# Side-chain changes in a nanobody directed at an ASCH domain

The target was an ASCH domain-containing protein from Bacillota.

Target sequence: MRALSLRPDYAWEVLTGEKVFEYRTWPTKHRGDLLICATAKKIEGFISRHAIVVVEVTDCQKLSDGTYAWKLDNIRCIKPFPVKGQQRLFNVDDSLIEYPCEQDIIVIDGEEYVTDQFFDQYYEALVD

Starting nanobody: QVQLVESGGGLVRTGGSLRLSCAASGSTSTILFWKWYRQAPGLQREWIATISRRGRVRYASSVEGRFTGSRENEETVYLYLNNLEPEDTAVYYCEVVTRKQFTSYWGQGTQVTVSS

This is the structural model for those sequences.
Amino acid sequence: MRALSLRPDYAWEVLTGEKVFEYRTWPTKHRGDLLICATAKKIEGFISRHAIVVVEVTDCQKLSDGTYAWKLDNIRCIKPFPVKGQQRLFNVDDSLIEYPCEQDIIVIDGEEYVTDQFFDQYYEALVD
Amino acid sequence: QVQLVESGGGLVRTGGSLRLSCAASGSTSTILFWKWYRQAPGLQREWIATISRRGRVRYASSVEGRFTGSRENEETVYLYLNNLEPEDTAVYYCEVVTRKQFTSYWGQGTQVTVSS
Repeated sequence: MRALSLRPDYAWEVLTGEKVFEYRTWPTKHRGDLLICATAKKIEGFISRHAIVVVEVTDCQKLSDGTYAWKLDNIRCIKPFPVKGQQRLFNVDDSLIEYPCEQDIIVIDGEEYVTDQFFDQYYEALVD
Repeated sequence: QVQLVESGGGLVRTGGSLRLSCAASGSTSTILFWKWYRQAPGLQREWIATISRRGRVRYASSVEGRFTGSRENEETVYLYLNNLEPEDTAVYYCEVVTRKQFTSYWGQGTQVTVSS
């Protein structure tokens, strides 16, 4: 899977749906799945050095200041795993990417939610 | 969906204290944890505390020992601000992170102003 490294706080904002655009000084032709990884920079309250979430790149727009906005959609949480980040786009073996399984999910009013145990085991335990 | 309202901000002198509150409504049973942030003008938003469902609190090193977070109930958390300094002047935000793919919700913020 194509992957991109972000600051730990920005990677978290992608996971939560707050960050819907990634801004870069360079464009991409990549469309489809993108693995968002947190860099090695230690930021209190966030996860570093791990792959955090899978998104879909649906567009890349050139802005008036010459920078590029990459539109991020279709957020899917994963089981975070250690990643040695690289600059720009890089590849991560798809076999490392694990999604929540049936036991990690509960359904409330026809909608899917992660369990408290899934969050505690895979996310809270990794927070700096 | 969850709605959040922060309150308790205001003007206070150096060395003073405030209690901020964050009241959640709507689908509050889906809440995993609360986060407190602050943002001073021209600065990036800063994480300051996380309050878990079980009431455990983690703090940024910049506020540890001066600020105290607590959980009142499933819908309300507090942040006690003590020994306030002018550098603590900011808009204080509450974020709730939910079980629904970690989707988050934000309040509008409450202004804290610390005068010298």

Residues are numbered sequentially along each chain, without an antibody numbering scheme. All structures and effects described here were computed, and none was confirmed by experiment.

In the starting model, the nanobody's CDR1 and CDR3 lay against a largely nonpolar target surface that included Trp12, Leu15, Tyr113 and Phe119. Arginines in CDR2 reached the target's Asp120 and Val127, while the framework met its Glu18 and the loop from Glu44 to Phe46. Each variant was compared with the parent sequence, the best design at that point.

1. L32Y replaced a CDR1 leucine that rested against the target's Asp116 and Phe119. The predicted effect was strongly negative, and the mutation was dropped. No reliable placement of the nanobody emerged, so the idea that tyrosine was too bulky could not be checked against contacts.

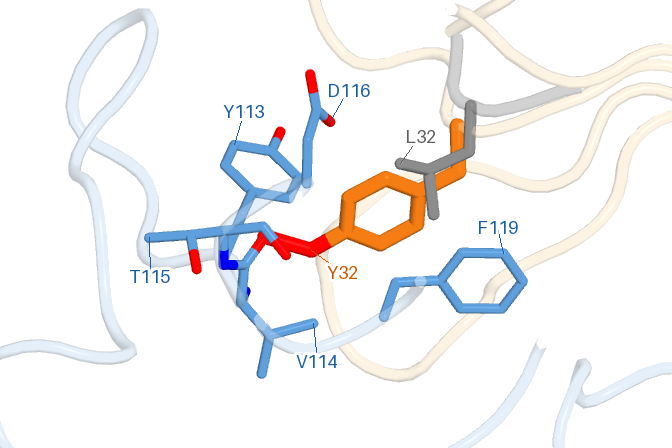
L32Y near target Tyr113, Val114, Asp116 and Phe119, with the old side chain in gray, the new one in orange and target residues in blue. Here and below, any dashes link polar atoms that lie close in one sampled model; a bond that most other predictions lack is treated as absent in the text.

2. T103P changed a CDR3 threonine that only grazed the target's Thr16. Predicted binding was greatly reduced, and threonine stayed. The modelled complex was too uncertain to interpret, but proline restricts the backbone and lacks an amide hydrogen, so it may have disturbed the loop's shape.

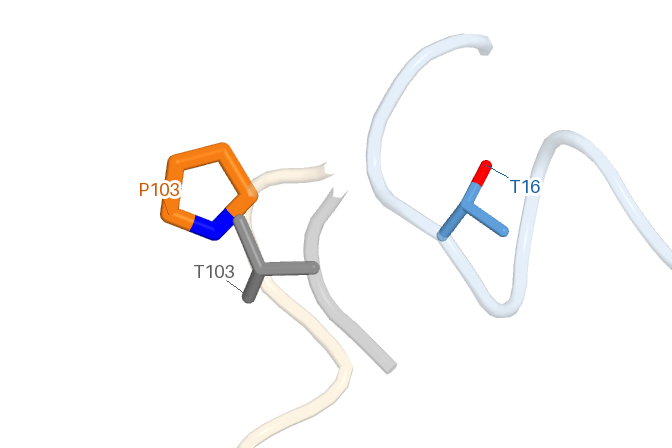
T103P beside target Thr16.

3. V97L lengthened a CDR3 side chain that lay against the target's Trp12. The variant was expected to be a much weaker binder and was set aside. It yielded no dependable binding geometry; one possibility was that the site had little room beyond valine.

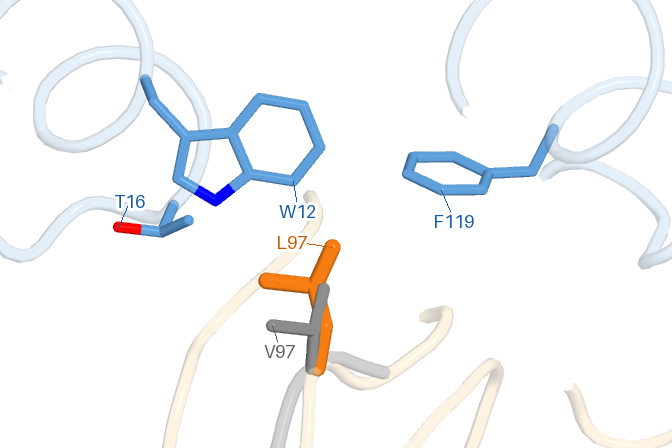
V97L with target Trp12, Thr16 and Phe119.

4. S29Y put an aromatic ring in place of a CDR1 serine that had no consistent contact with the target. The mutation was predicted to strengthen binding and entered the parent sequence. The tyrosine settled against the target's Ile108, probably covering nonpolar surface that serine was too short to reach.

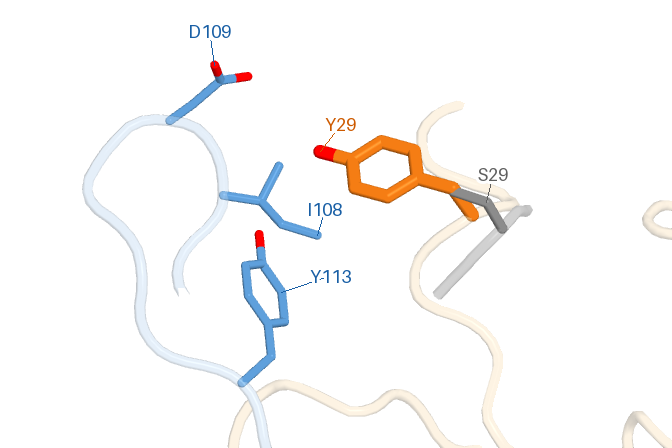
S29Y near target Ile108, Asp109 and Tyr113.

5. T50N altered a CDR2 threonine that likewise lacked a lasting partner on the target. Predicted binding was improved, and the mutation was carried forward with S29Y. The asparagine merely brushed the target's Gly45. Elsewhere, binder Arg58 gained a hydrogen bond to the backbone of target Glu124, while binder Leu32 and Phe102 lost contact with target Asp116 and Val114, respectively. The benefit may have been indirect, arising from a small adjustment of CDR2.

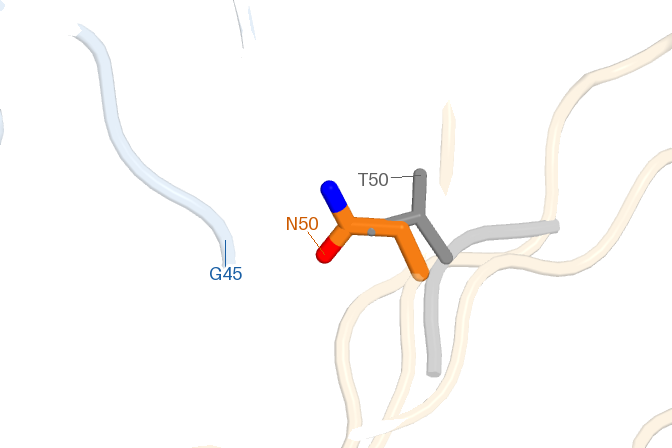
T50N beside target Gly45.

6. Q101N shortened a CDR3 glutamine that formed a hydrogen bond with the backbone of the target's Cys77. The change was predicted to be harmful and was not retained. Asparagine made only glancing contact with target Leu15, Ile75 and Cys77. It offered the same amide group, but apparently could not hold it far enough out to keep the bond.

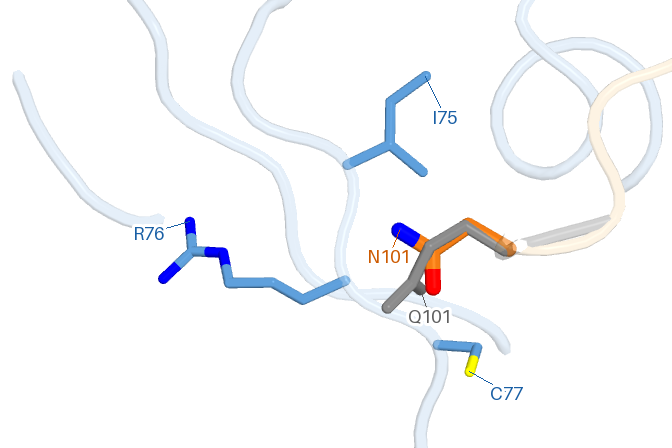
Q101N with target Ile75, Arg76 and Cys77.

7. L32Y was next introduced into the parent sequence carrying S29Y and T50N, where the leucine touched the target's Phe119. It was again predicted to weaken binding sharply and was discarded. This time the tyrosine could be placed, against target Val114 and Phe119 and with a hydrogen bond to the Val114 backbone. However, binder Gln101 lost its bond to target Cys77, suggesting that the ring fitted only by unsettling CDR3.

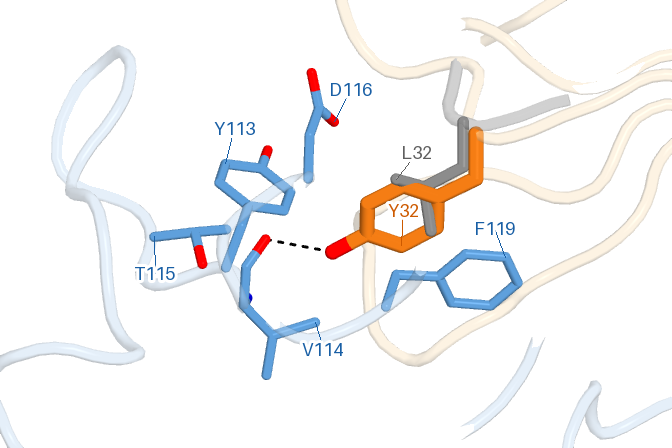
L32Y among target Tyr113, Val114, Asp116 and Phe119.

8. Y29E exchanged the CDR1 tyrosine lying against the target's Ile108 for glutamate. The predicted effect was negative, so tyrosine remained. Like the original serine, glutamate found no stable partner. A carboxylate is a poor match for isoleucine, and the nearby target Asp109 may also have repelled it.

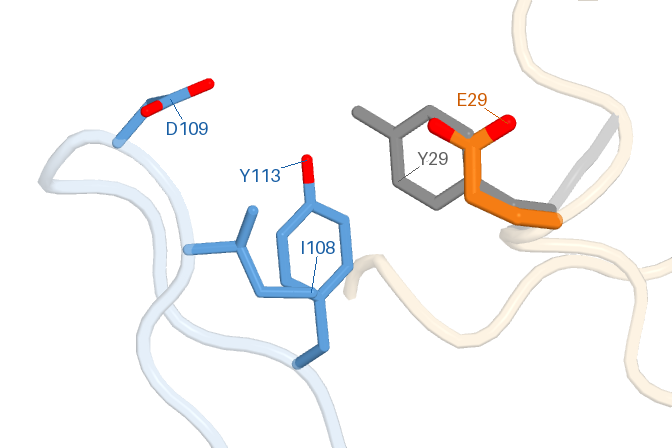
Y29E near target Ile108, Asp109 and Tyr113.

9. R58W replaced a CDR2 arginine that formed a salt bridge and a backbone hydrogen bond with the target's Glu124 and leaned on its Val127. Predicted binding fell steeply, and the arginine was kept. Tryptophan still touched Glu124 but preserved none of those interactions, and more distant polar links to target Glu13 and Cys77 also disappeared. This acidic patch seemed to need a flexible, positively charged partner.

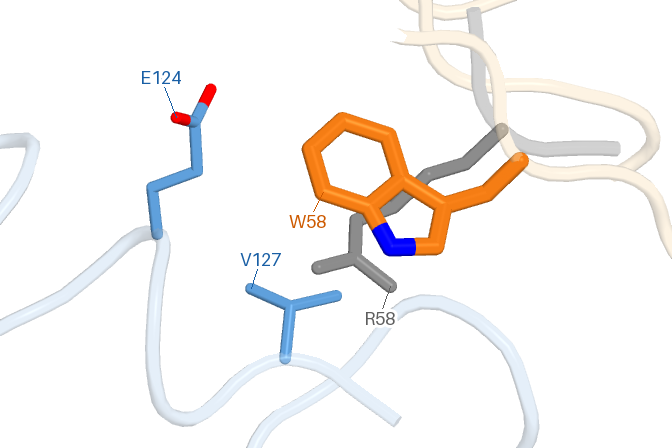
R58W with target Glu124 and Val127.

10. F33L substituted leucine for a CDR1 phenylalanine in contact with the target's Trp12 and Phe119. The mutation was predicted to be helpful and joined S29Y and T50N in the parent sequence. Leucine kept both aromatic partners, and binder Leu32, Arg53 and Arg54 all came against target Asp116. In exchange, binder Thr30 left target Tyr113, and binder Arg45 lost its salt bridges to target Glu13 and Glu18. The smaller side chain probably let CDR1 and CDR2 sit closer to the helix bearing Asp116.

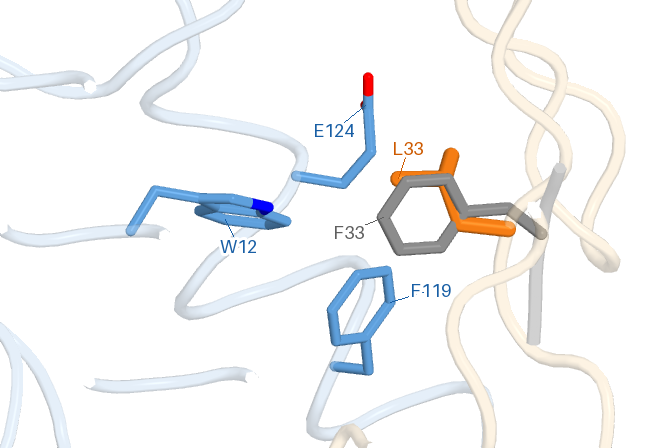
F33L with target Trp12, Phe119 and Glu124.

11. F102V shrank a CDR3 side chain nestled among the target's Leu15, Cys77, Val114, Phe119 and Tyr123. The result was expected to be a far weaker binder and was not pursued. Valine reached only Leu15, and binder Arg99 lost its hydrogen bond to the target's Val114 backbone. A new salt bridge from binder Arg54 to target Asp116 apparently could not make up for a mostly vacated hydrophobic pocket.

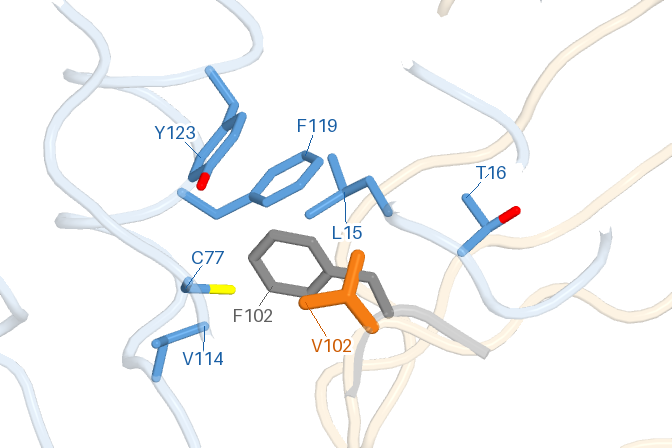
F102V among target Leu15, Cys77, Val114, Phe119 and Tyr123.

12. L33M placed methionine where the CDR1 leucine met the target's Trp12 and Phe119. Predicted binding was essentially unchanged, and leucine stayed. Methionine held the same partners, while some CDR2 contacts lapsed and binder Trp106 came against target Glu18. Either flexible, nonpolar side chain appeared to suit the site.

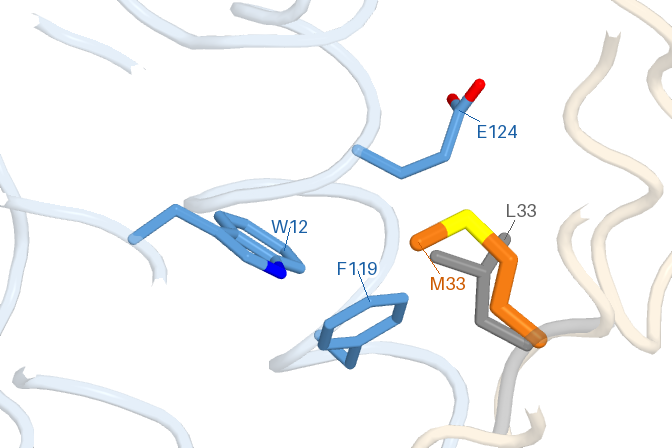
L33M with target Trp12, Phe119 and Glu124.

13. T103Y enlarged the CDR3 threonine that skimmed the target's Thr16. The mutation was predicted to be harmless, but offered no clear gain and was not adopted. Tyrosine lay against target Gly17. Tolerance of so large a ring supported the view that proline's difficulty here concerned the backbone rather than space.

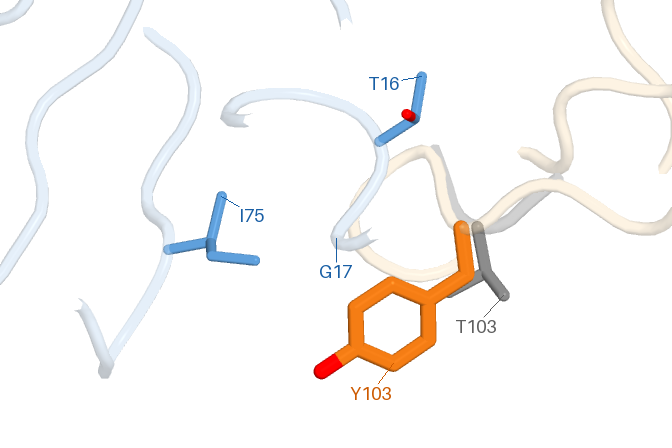
T103Y near target Thr16, Gly17 and Ile75.

14. V97F introduced a ring at the CDR3 valine, which by then touched the target's Trp12 only lightly. The predicted effect was large and negative, leaving the parent sequence as it was. The ring contacted target Trp12, Leu15, Thr16 and Phe119, but binder Phe102 lost target Phe119, and binder Ser104 lost its hydrogen bond to target Glu18. Taken with V97L, this suggested that extra bulk here crowded out neighbouring interactions.

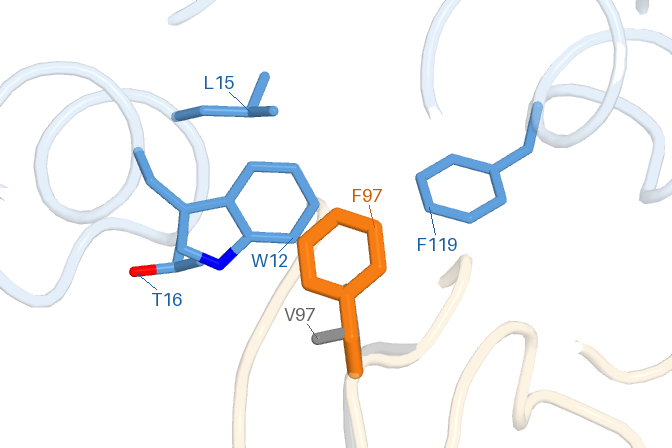
V97F with target Trp12, Leu15, Thr16 and Phe119.

15. L33H set a polar ring in place of the CDR1 leucine adjoining the target's Trp12 and Phe119. It was predicted to be very harmful and was rejected. Histidine touched target Phe119 and Glu124 but no longer Trp12, and binder Arg53 and Arg54 lost their close contact with target Asp116. Since phenylalanine, leucine and methionine had all fared better, polarity was the likely problem.

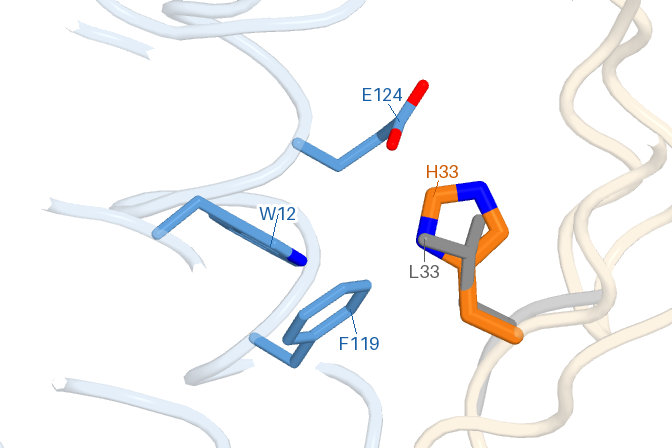
L33H with target Trp12, Phe119 and Glu124.

16. N50R lengthened and charged the CDR2 asparagine, which was in faint contact with the target's Gly45, Glu124 and Val127. Predicted binding was much reduced, and asparagine was retained. Arginine formed a hydrogen bond to the Gly45 backbone, made a salt bridge with Glu124 and rested on Val127. Yet binder Leu33 lost target Trp12, and binder Arg53 and Arg54 drew back from target Asp116. The long side chain may have propped the interface apart.

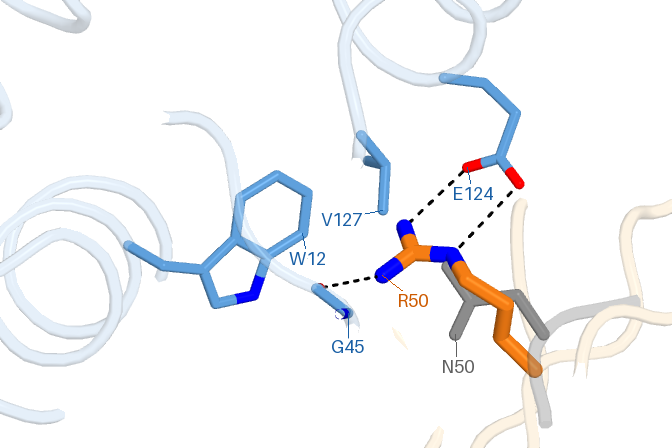
N50R with target Trp12, Gly45, Glu124 and Val127.

The best design overall combined S29Y, F33L and T50N. It was expected to be a much stronger binder than the starting nanobody, and its interface was modelled with confidence.

Final nanobody: QVQLVESGGGLVRTGGSLRLSCAASGSTYTILLWKWYRQAPGLQREWIANISRRGRVRYASSVEGRFTGSRENEETVYLYLNNLEPEDTAVYYCEVVTRKQFTSYWGQGTQVTVSS

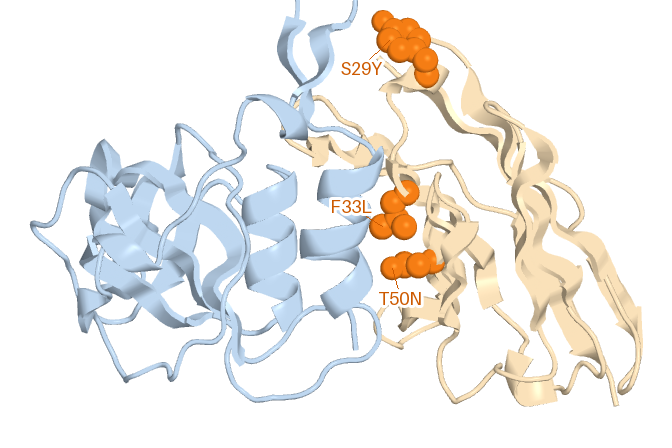
The final complex, with the target in pale blue, the nanobody in pale orange and side chains that differ from the start as orange spheres.

The predictions favoured a closely fitted nonpolar core. It called for a large ring at binder position 102 to fill the pocket around target Leu15, Phe119 and Tyr123, leucine or methionine at binder 33 against target Trp12 and Phe119, and leucine and valine at binder 32 and 97. Around this core, the preferred binder residues were tyrosine at 29 for target Ile108, a compact asparagine at 50, glutamine at 101 for the reach to target Cys77, and arginine at 58 for target Glu124. Binder arginines 53, 54, 56 and 99 also faced the target's acidic Asp116, Asp120 and Glu124, although their roles were not tested individually.

The changes to avoid in the binder, on these predictions, were added bulk at 32, 50 or 97, a polar ring at 33, an acid at 29, loss of the charge at 58, shorter side chains at 101 or 102, and proline at 103. New contacts made by a single side chain generally did not pay when they came at the expense of its neighbours' fit.